# Reading a nanobody interface on an archaeal SRP19

The target is the signal recognition particle 19 kDa protein (SRP19) from a Candidatus Bathyarchaeota archaeon, possibly just one domain of it.

Target sequence: MADRVLKRPGKALIWPVNIDLTKTAGQGRKIRRELCVATPKLQEISRAAESLGLEYEVHKDASRPNSWWDKTGYIIVDKRHNSKRKILEMLASEIKRLRSA

The site combines a helical face (L42, Q43, S46, R47, E50), a loop (G53 to E55) and a strand (Y56 to H59), with K60 just beyond. The binder is a 124-residue nanobody, numbered sequentially rather than by an antibody convention.

Starting design: QVQLVESGGGLVQAGGSLRLSCAASRRNLSTYTMAWFRQAPGKEREFVAKIRWSSGSTTYGDSVKGRFTISRDKGKNTVYLQMDSLKPEDTAVYYCAANRGYSSVDDPEFVHYWGQGTQVTVSS

Computed backbone of the complex, before any changes:
């Protein structure tokens, strides 16, 4: 819902819940659990975007419309030629790599 | 990757001035925001100033507004901090910082590239 409301051409809006293995699809997870990470922080997503060379903007303390009490923030990423799903997978994978380093 | 090297720190009397420099190793900074932070002994790093590389748009921390000026020289890939009307409470290690994101670079948790820092000491 929030992703479509804030949709921008060529850009994707990424919430931590989108890649959080501790969340259900109804709560906002957008990829399979095995591709997700546990309790991702916005700072980790920002670091992953930076590491991958993605252009991004951080919006701290924002909440999703259907989770207004949970002010996790989000980032906006230039998708280039990738789908949002691919961007989510890339970010989650990079967070896993950075956590193991 | 971005390497940042600060210089220009030193000892100065209250009311004096210093100019800090931060040279960046990356050739193309067009998507970057550069910033200065400082850290006094026993305190957390404090945001001082930021500048968006492409537009030159700036923001200052309240404690330095009106006294400090951040600028950049695109030809030298260098960011400056002109510090005027210095006070003893400006004594700190000053760090150069960089991110692609403008809104996040003023929060040390979101800074991804740091310099090693340069000491500024303001005597009374």
């Amino acid at each position: 819902m929030a992703d479509r409301v804030l949709k921008r051409p060529g850009k994707a809006l990424i919430w931590p819940v989108n890649i959080d293995l501790t969340k259900t699809a109804g709560q906002g997870r957008k990829i399979r659990r095995e591709l997700c990470v546990a309790t991702p922080k916005l700072q980790e997503i920002s670091r992953a975007a930076e590491s991958l060379g993605l252009e991004y903007e951080v919006h701290k303390d924002a909440s999703r419309p259907n989770s207004w009490w949970d002010k996790t923030g989000y980032i906006i990423v230039d998708k280039r030629h990738n789908s949002k799903r691919k961007i989510l997978e890339m970010l989650a994978s990079e967070i896993k790599r950075l956590r193991s380093a | 990757q971005v390497q940042l090297v600060e210089s220009g720190g030193g000892l100065v009397q209250a009311g004096g001035s210093l100019r800090l420099s931060c040279a960046a190793s990356r050739r193309n900074l067009s998507t970057y925001t550069m910033a200065w932070f400082r850290q006094a002994p026993g305190k957390e790093r404090e945001f001082v100033a930021k500048i968006r590389w492409s537009s030159g748009s700036t923001t200052y921390g309240d404690s330095v507004k009106g006294r400090f000026t951040i600028s950049r020289d695109k030809g030298k890939n260098t960011v400056y901090l002109q510090m005027d009307s210095l006070k003893p409470e400006d004594t700190a290690v000053y760090y150069c910082a960089a991110n692609r994101g403008y809104s996040s670079v003023d929060d040390p948790e979101f800074v991804h590239y740091w310099g090693q820092g340069t000491q500024v000491t303001v005597s009374s």

Nothing here is measured: every structure and every effect on binding is computed.

Initially the binder engages mostly through CDR3. Its R100 forms a salt bridge with target E50, which also accepts hydrogen bonds from Y113 and CDR1's Y32. Binder F110 and H112 lie against the helix, S103 and S104 meet the strand, and D107 pairs with target K60. Each variant is compared with the baseline, the best design up to that point.

## S55D

With S55D in CDR2, the binder is predicted to be comparable to the baseline. Neither serine nor aspartate makes steady contact with the target, so the added charge has no partner. Binder T31, Y102 and S103 pick up contacts with target E55 and E57, to no evident benefit. S55 stays.

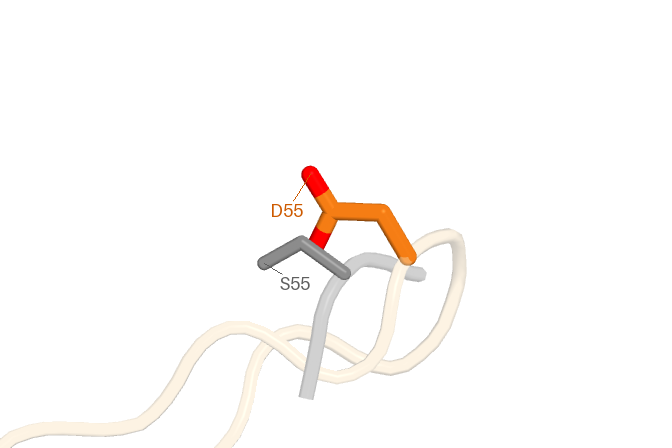
S55D, with no target residue near enough to draw; in the close-ups the old side chain is gray, the new one orange and target residues blue. Here and below, any dashes link polar atoms that lie close in one sampled model; a bond that most other predictions lack is treated as absent in the text.

## S104R

For S104R in CDR3, the predicted outcome is a loss of affinity. The serine rests against target V58, whereas the arginine variant cannot be placed reliably. A long, positive side chain may fit poorly so near target K60, but that is conjecture without a dependable structure. S104 is retained.

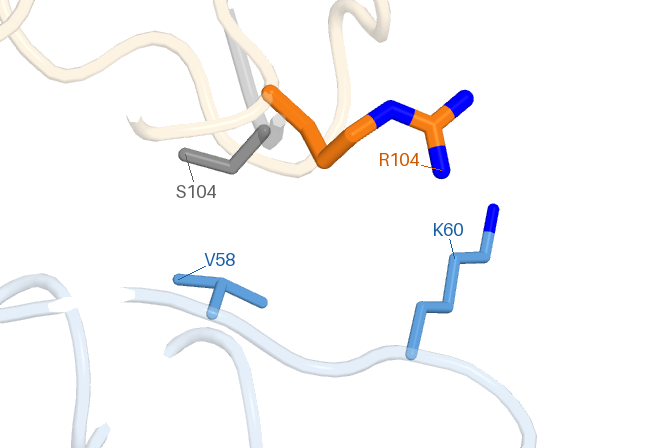
S104R beside target V58 and K60.

## N99W

Carrying N99W in CDR3, the binder is expected to underperform the baseline. The asparagine only grazes target E50 and Y56, and the much larger tryptophan merely brushes Y56. Around it, binder R100 gains hydrogen bonds to target G53 and Y56 but stops packing on E50, while V105 reaches K60 and S104 leaves V58. The indole seems to displace the loop without earning a good contact itself, and is dropped.

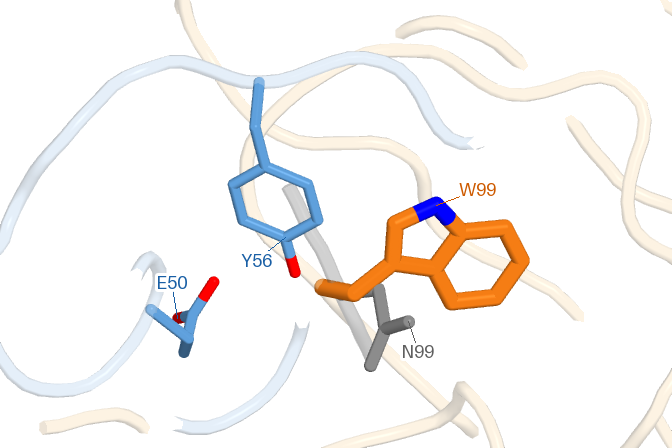
N99W with target E50 and Y56.

## Y113H

Modelling Y113H, at the end of CDR3, suggests better binding. Histidine does what tyrosine did, hydrogen-bonding to target E50 and packing against it. The visible differences lie elsewhere: binder R52 forms a salt bridge with target E57, and the backbones of Y102 and S103 hydrogen-bond to that residue. Perhaps the smaller ring lets the loop settle, though similar backbone bonds brought S55D no advantage. This variant becomes the baseline.

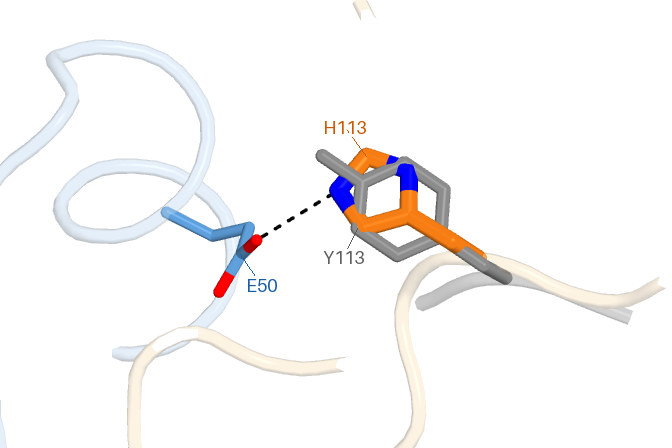
Y113H against target E50.

## S103N and H112F

With S103N and H112F together in CDR3, the binder is predicted to be stronger than the baseline. N103 keeps the serine's hydrogen bond to the backbone of target V58 and adds packing there, while giving up the bonds to E57. F112 loses the histidine's hydrogen bond to target S46 but covers more helix, adding Q43 to S46, R47 and E50. The backbone of binder E109 also bonds to Q43.

A phenyl ring plausibly suits the aliphatic stems of these polar helix residues, but the credit cannot be divided between the substitutions. Both are carried forward.

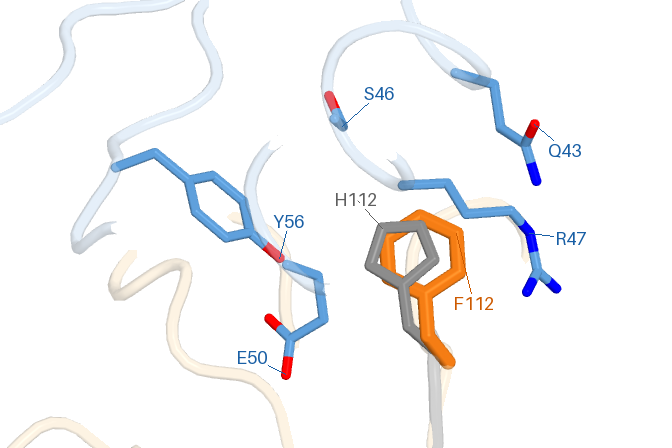
H112F among target Q43, S46, R47, E50 and Y56.

## E109D

For E109D in CDR3, the prediction is essentially no change in affinity. Both residues hydrogen-bond to target Q43 through their backbone, so shortening the side chain presumably leaves the relevant atoms in place. The baseline keeps E109.

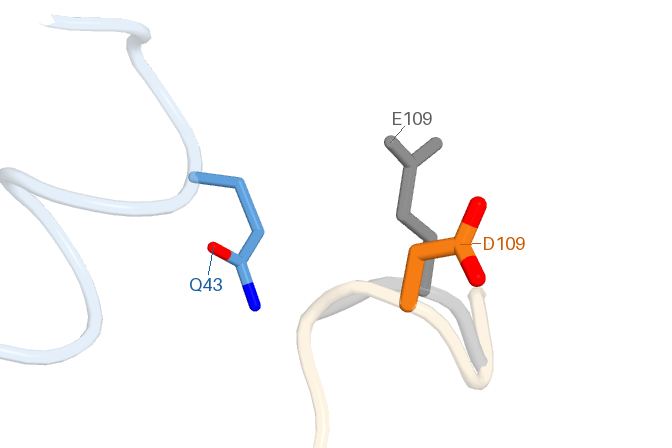
E109D next to target Q43.

## N103D

With N103D included, the binder is expected to fall short of the baseline. The asparagine bonds to the backbone of target V58 and packs there; aspartate barely reaches V58 and H59. Binder N99 gains a bond to target Y56, but R100 loses its backbone bond to E50 and F112 leaves Q43. Aspartate has nearly the same shape, so the likely problem is a missing hydrogen-bond donor or a negative charge near target E57. N103 stays.

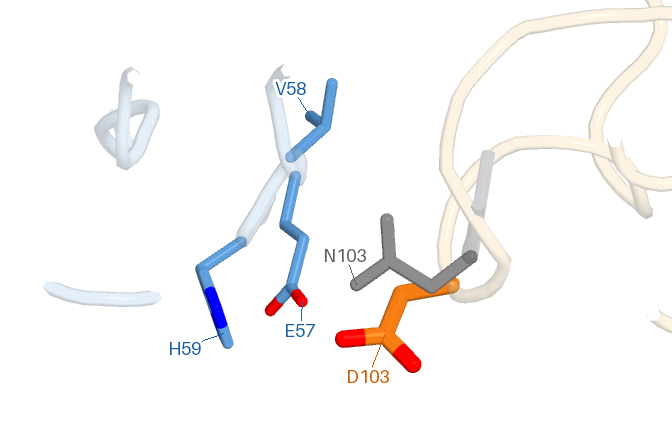
N103D alongside target E57, V58 and H59.

## N103Y

Modelling N103Y suggests poorer binding. The tyrosine packs on target E57, giving up both the hydrogen bond and the packing at V58. Since serine and asparagine make that bond while aspartate and tyrosine do not, the position appears to suit a short, neutral donor. Asparagine is again retained.

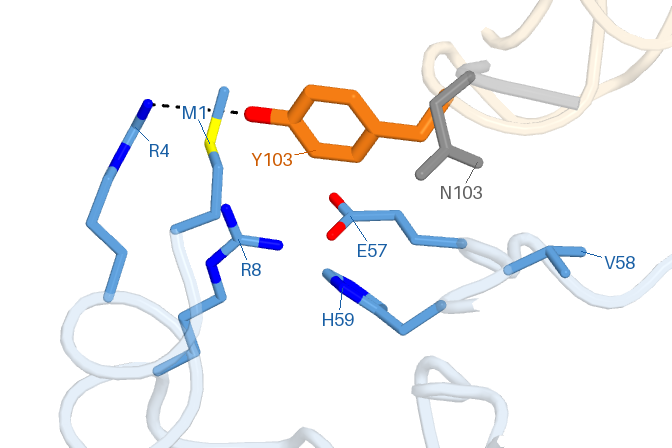
N103Y near target E57, V58 and H59, with M1, R4 and R8 also drawn.

## Y32F

With Y32F in CDR1, the binder is predicted to be stronger than the baseline. The tyrosine's initial hydrogen bond to target E50 has lapsed by now, and both rings only skim that residue. Binder R100, however, regains its salt bridge with E50 and bonds to its backbone, while N99 bonds to target Y56. Removing an idle hydroxyl may let the arginine approach more closely, an indirect effect at most. F32 joins the baseline.

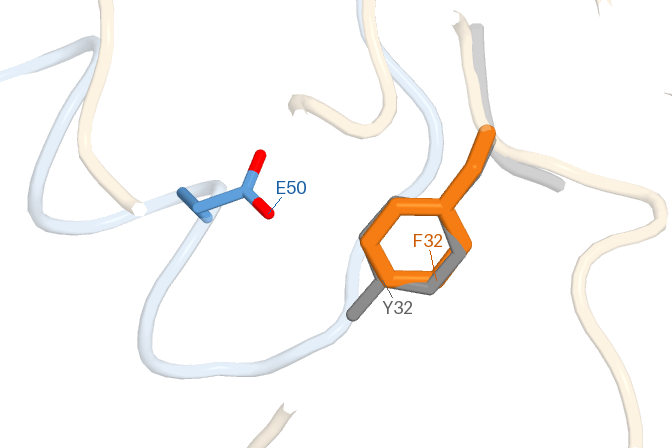
Y32F near target E50.

## R100W and G101N

For R100W with G101N, both in CDR3, the predicted outcome is a large loss of affinity. W100 keeps its backbone bond to target E50 and spreads over E50, G53, E55 and Y56, but cannot form the salt bridge. N101 packs along target Y56 to V58, where glycine hardly made contact. Meanwhile binder R52 and Y102 lose E57, and N99 loses Y56. The extra packing apparently fails to repay the polar interactions, though either substitution could be responsible. Neither is kept.

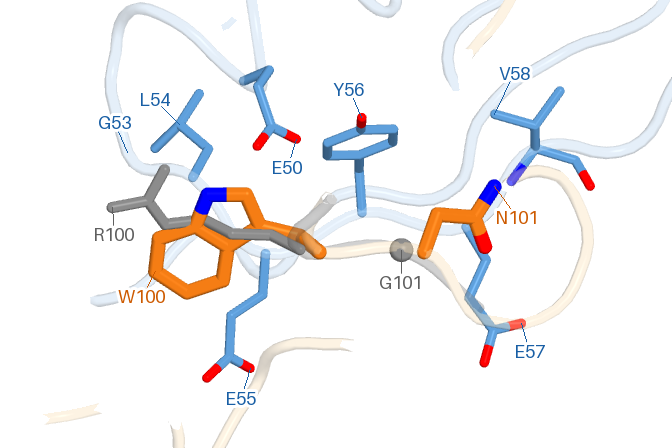
R100W and G101N against target E50 and the stretch from G53 to V58.

## F110P

Carrying F110P in CDR3, the binder is expected to fall far below the baseline. The phenylalanine spans helix and strand, touching target L42, Q43, S46, V58 and K60. The proline variant yields no trustworthy pose. Proline both removes the ring and constrains the backbone, and either could matter. F110 stays.

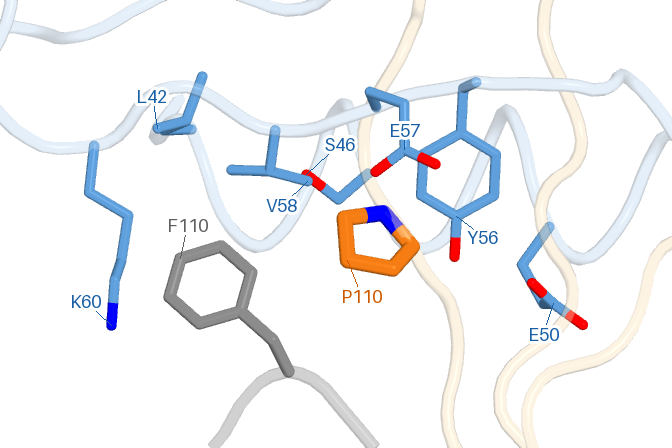
F110P laid onto the earlier design's pose, with target residues including L42, S46, V58 and K60.

## F112N

Modelling F112N suggests much poorer binding. Asparagine makes hydrogen bonds to target R47 and Y56, but of the ring's packing on Q43, S46, R47 and E50, only E50 remains. Binder N99 loses its bond to Y56, and R100 its bond to the E50 backbone. New polar contacts, which must compete with water, seem a poor trade for broad coverage of the helix. F112 is retained.

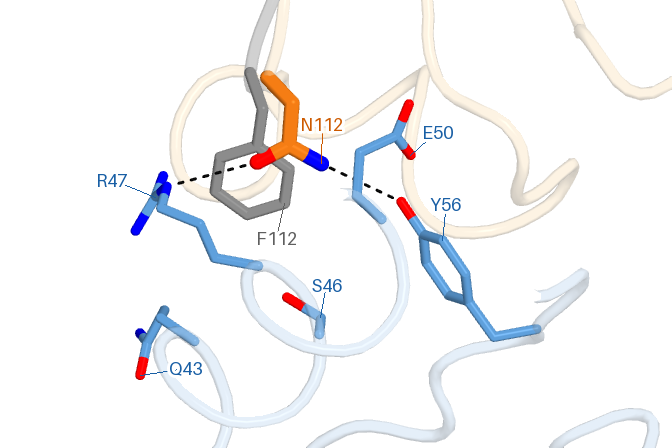
F112N with target Q43, S46, R47, E50 and Y56.

## F110L

With F110L, the binder is predicted to be far weaker than the baseline. Leucine still touches target Q43, V58 and K60 but misses L42 and S46. Binder R52 and Y102 also lose target E57, and N99 loses Y56. As with proline, hydrophobicity alone looks insufficient; the ring's reach probably helps seat the whole loop. The substitution is dropped.

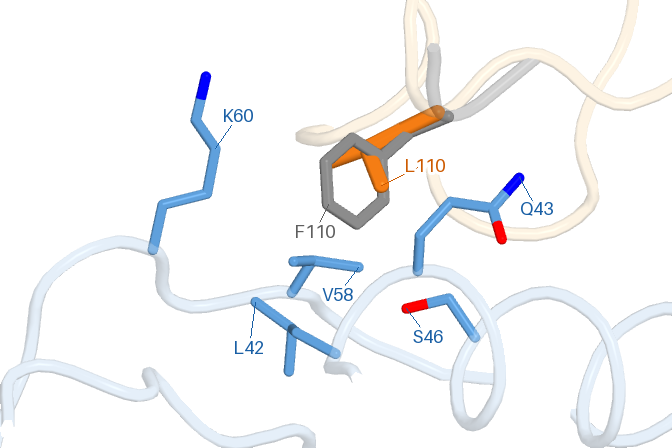
F110L among target L42, Q43, S46, V58 and K60.

## T31E and F112S

For T31E in CDR1 with F112S, the prediction is a large loss of affinity. In the baseline, T31 packs on target E55 and F112 covers the helix; the variant has no reliable placement. Glutamate could repel E55, and serine is too small to replace the ring, but these effects cannot be separated here. Neither substitution is carried forward.

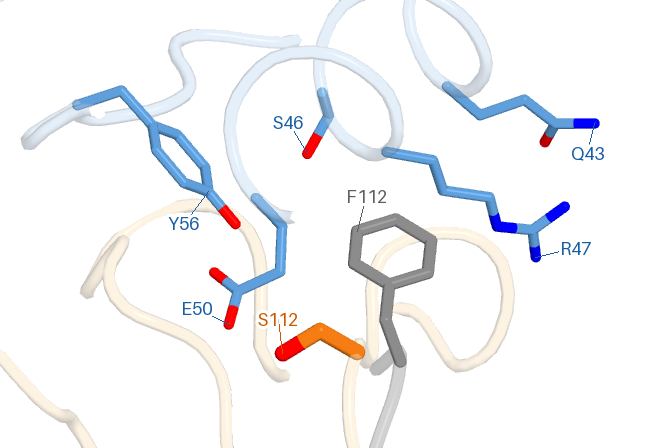
F112S with target Q43, S46, R47, E50 and Y56.

## N99D

With N99D included, the binder is expected to underperform the baseline by a wide margin. The asparagine's hydrogen bond to target Y56 dwindles to a glancing contact. Backbone bonds go too, from binder Y102 and N103 to target E57 and from E109 to Q43. A carboxylate close to target E50 is a plausible cause. Taken with N99W, this argues for a compact, neutral residue, and N99 stays.

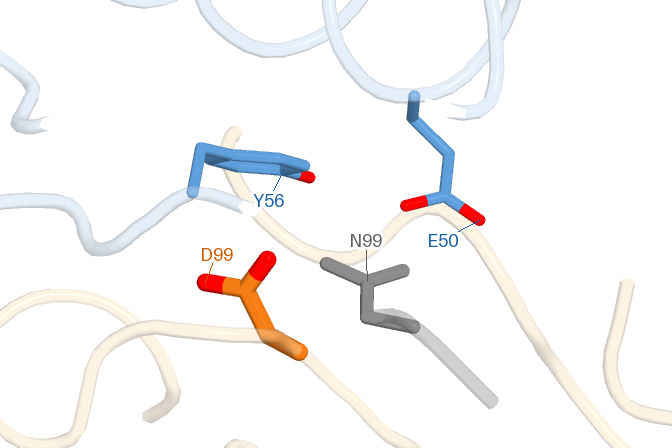
N99D near target E50 and Y56.

## R100K

Modelling R100K suggests poorer binding. Arginine ties down target E50 with a salt bridge, hydrogen bonds and packing, and also touches G53. Lysine turns elsewhere, pairing with target E55, bonding to the L54 backbone and packing on E55 and Y56. Binder T31 gains a bond to E55, while F112 loses Q43. Positive charge alone seems inadequate, and the flat guanidinium probably fits E50 better. R100 is retained.

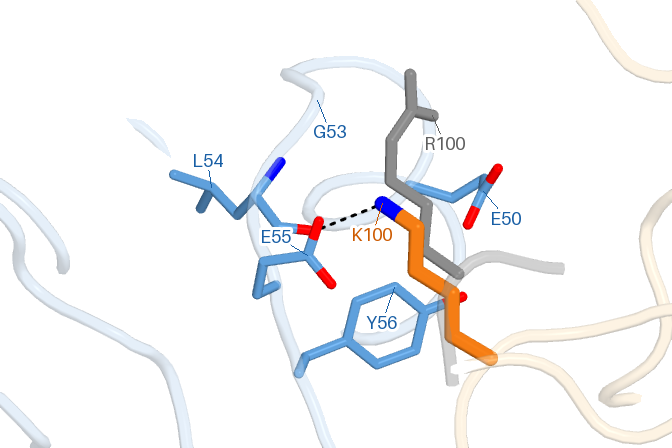
R100K with target E50, G53, L54, E55 and Y56.

## R100H and F112L

With R100H and F112L, the binder is predicted to be far weaker than the baseline. Both original residues contact target E50, and no dependable pose emerges without them. Histidine is shorter than arginine and mostly uncharged, while leucine lacks the flat aromatic face. Their separate costs are unknown, and neither is kept.

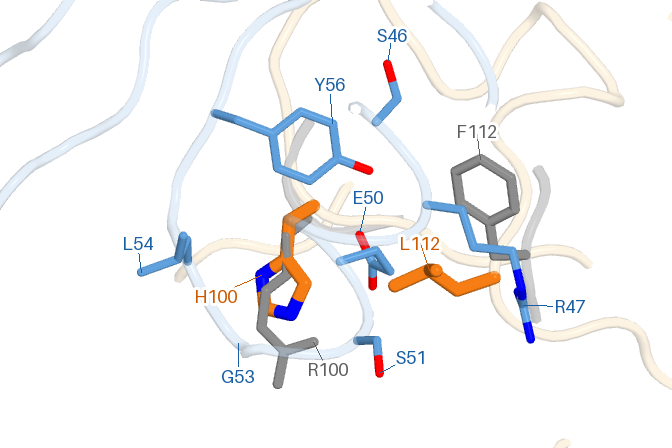
R100H and F112L laid onto the earlier design's pose, with target residues including S46, R47, E50 and Y56.

## G101L

For G101L, the predicted outcome is a large loss of affinity. Glycine sits near target E50, Y56 and E57 with hardly any contact. Leucine packs on V58, but binder N99 loses Y56, and the Y102 and N103 backbones lose E57. The variant containing G101N showed similar losses, suggesting that a side chain here keeps the loop from lying close to the strand. G101 stays.

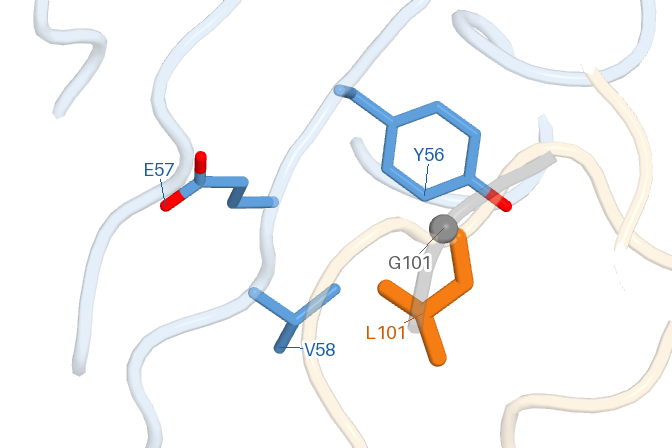
G101L beside target Y56, E57 and V58.

## F112I

Carrying F112I, the binder is expected to fall well below the baseline. Isoleucine packs on target R47 and E50 but leaves Q43 and S46 uncovered, and binder E109 trades its backbone bond to Q43 for a side-chain one. Isoleucine is hydrophobic and asparagine polar, yet neither substitutes for phenylalanine, which points to the ring's breadth and shape. F112 remains.

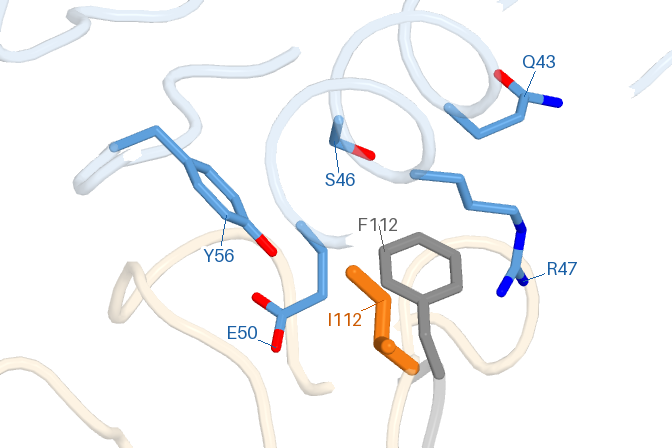
F112I with target Q43, S46, R47, E50 and Y56.

## The resulting design

The best design carries Y32F, S103N, H112F and Y113H. It is predicted to bind far better than the start, and its interface is modelled with confidence.

Final sequence: QVQLVESGGGLVQAGGSLRLSCAASRRNLSTFTMAWFRQAPGKEREFVAKIRWSSGSTTYGDSVKGRFTISRDKGKNTVYLQMDSLKPEDTAVYYCAANRGYNSVDDPEFVFHWGQGTQVTVSS

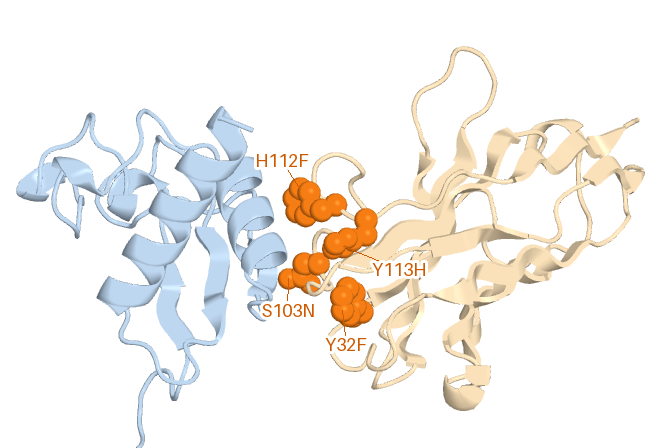
The whole final complex, with the target pale blue, the binder pale orange and the side chains that differ from the start as orange spheres.

## What this target wants

On the target helix, the predictions favor broad aromatic side chains: binder F110 bridging L42 and S46 to V58 and K60, and F112 lying across Q43, S46, R47 and E50. At target E50 they favor arginine at binder position 100, supported by H113, with phenylalanine at 32 nearby.

Along the target strand they favor a close-fitting loop, with N99 bonding to Y56, glycine at 101, a short neutral residue at 103 and serine at 104. This lets the binder backbone bond to target E57. Salt bridges from binder R52 to E57 and from D107 to K60 complete the modelled interface, though neither residue was varied. Binder positions 55 and 109 tolerate aspartate.

The predictions argue against acids at binder positions 99 and 103, bulk at 99, 101, 103 and 104, replacing R100 even with lysine, and exchanging F110 or F112 for non-aromatic residues. Added packing or hydrogen bonding appears unhelpful when it costs the loop its existing hold on the helix and strand.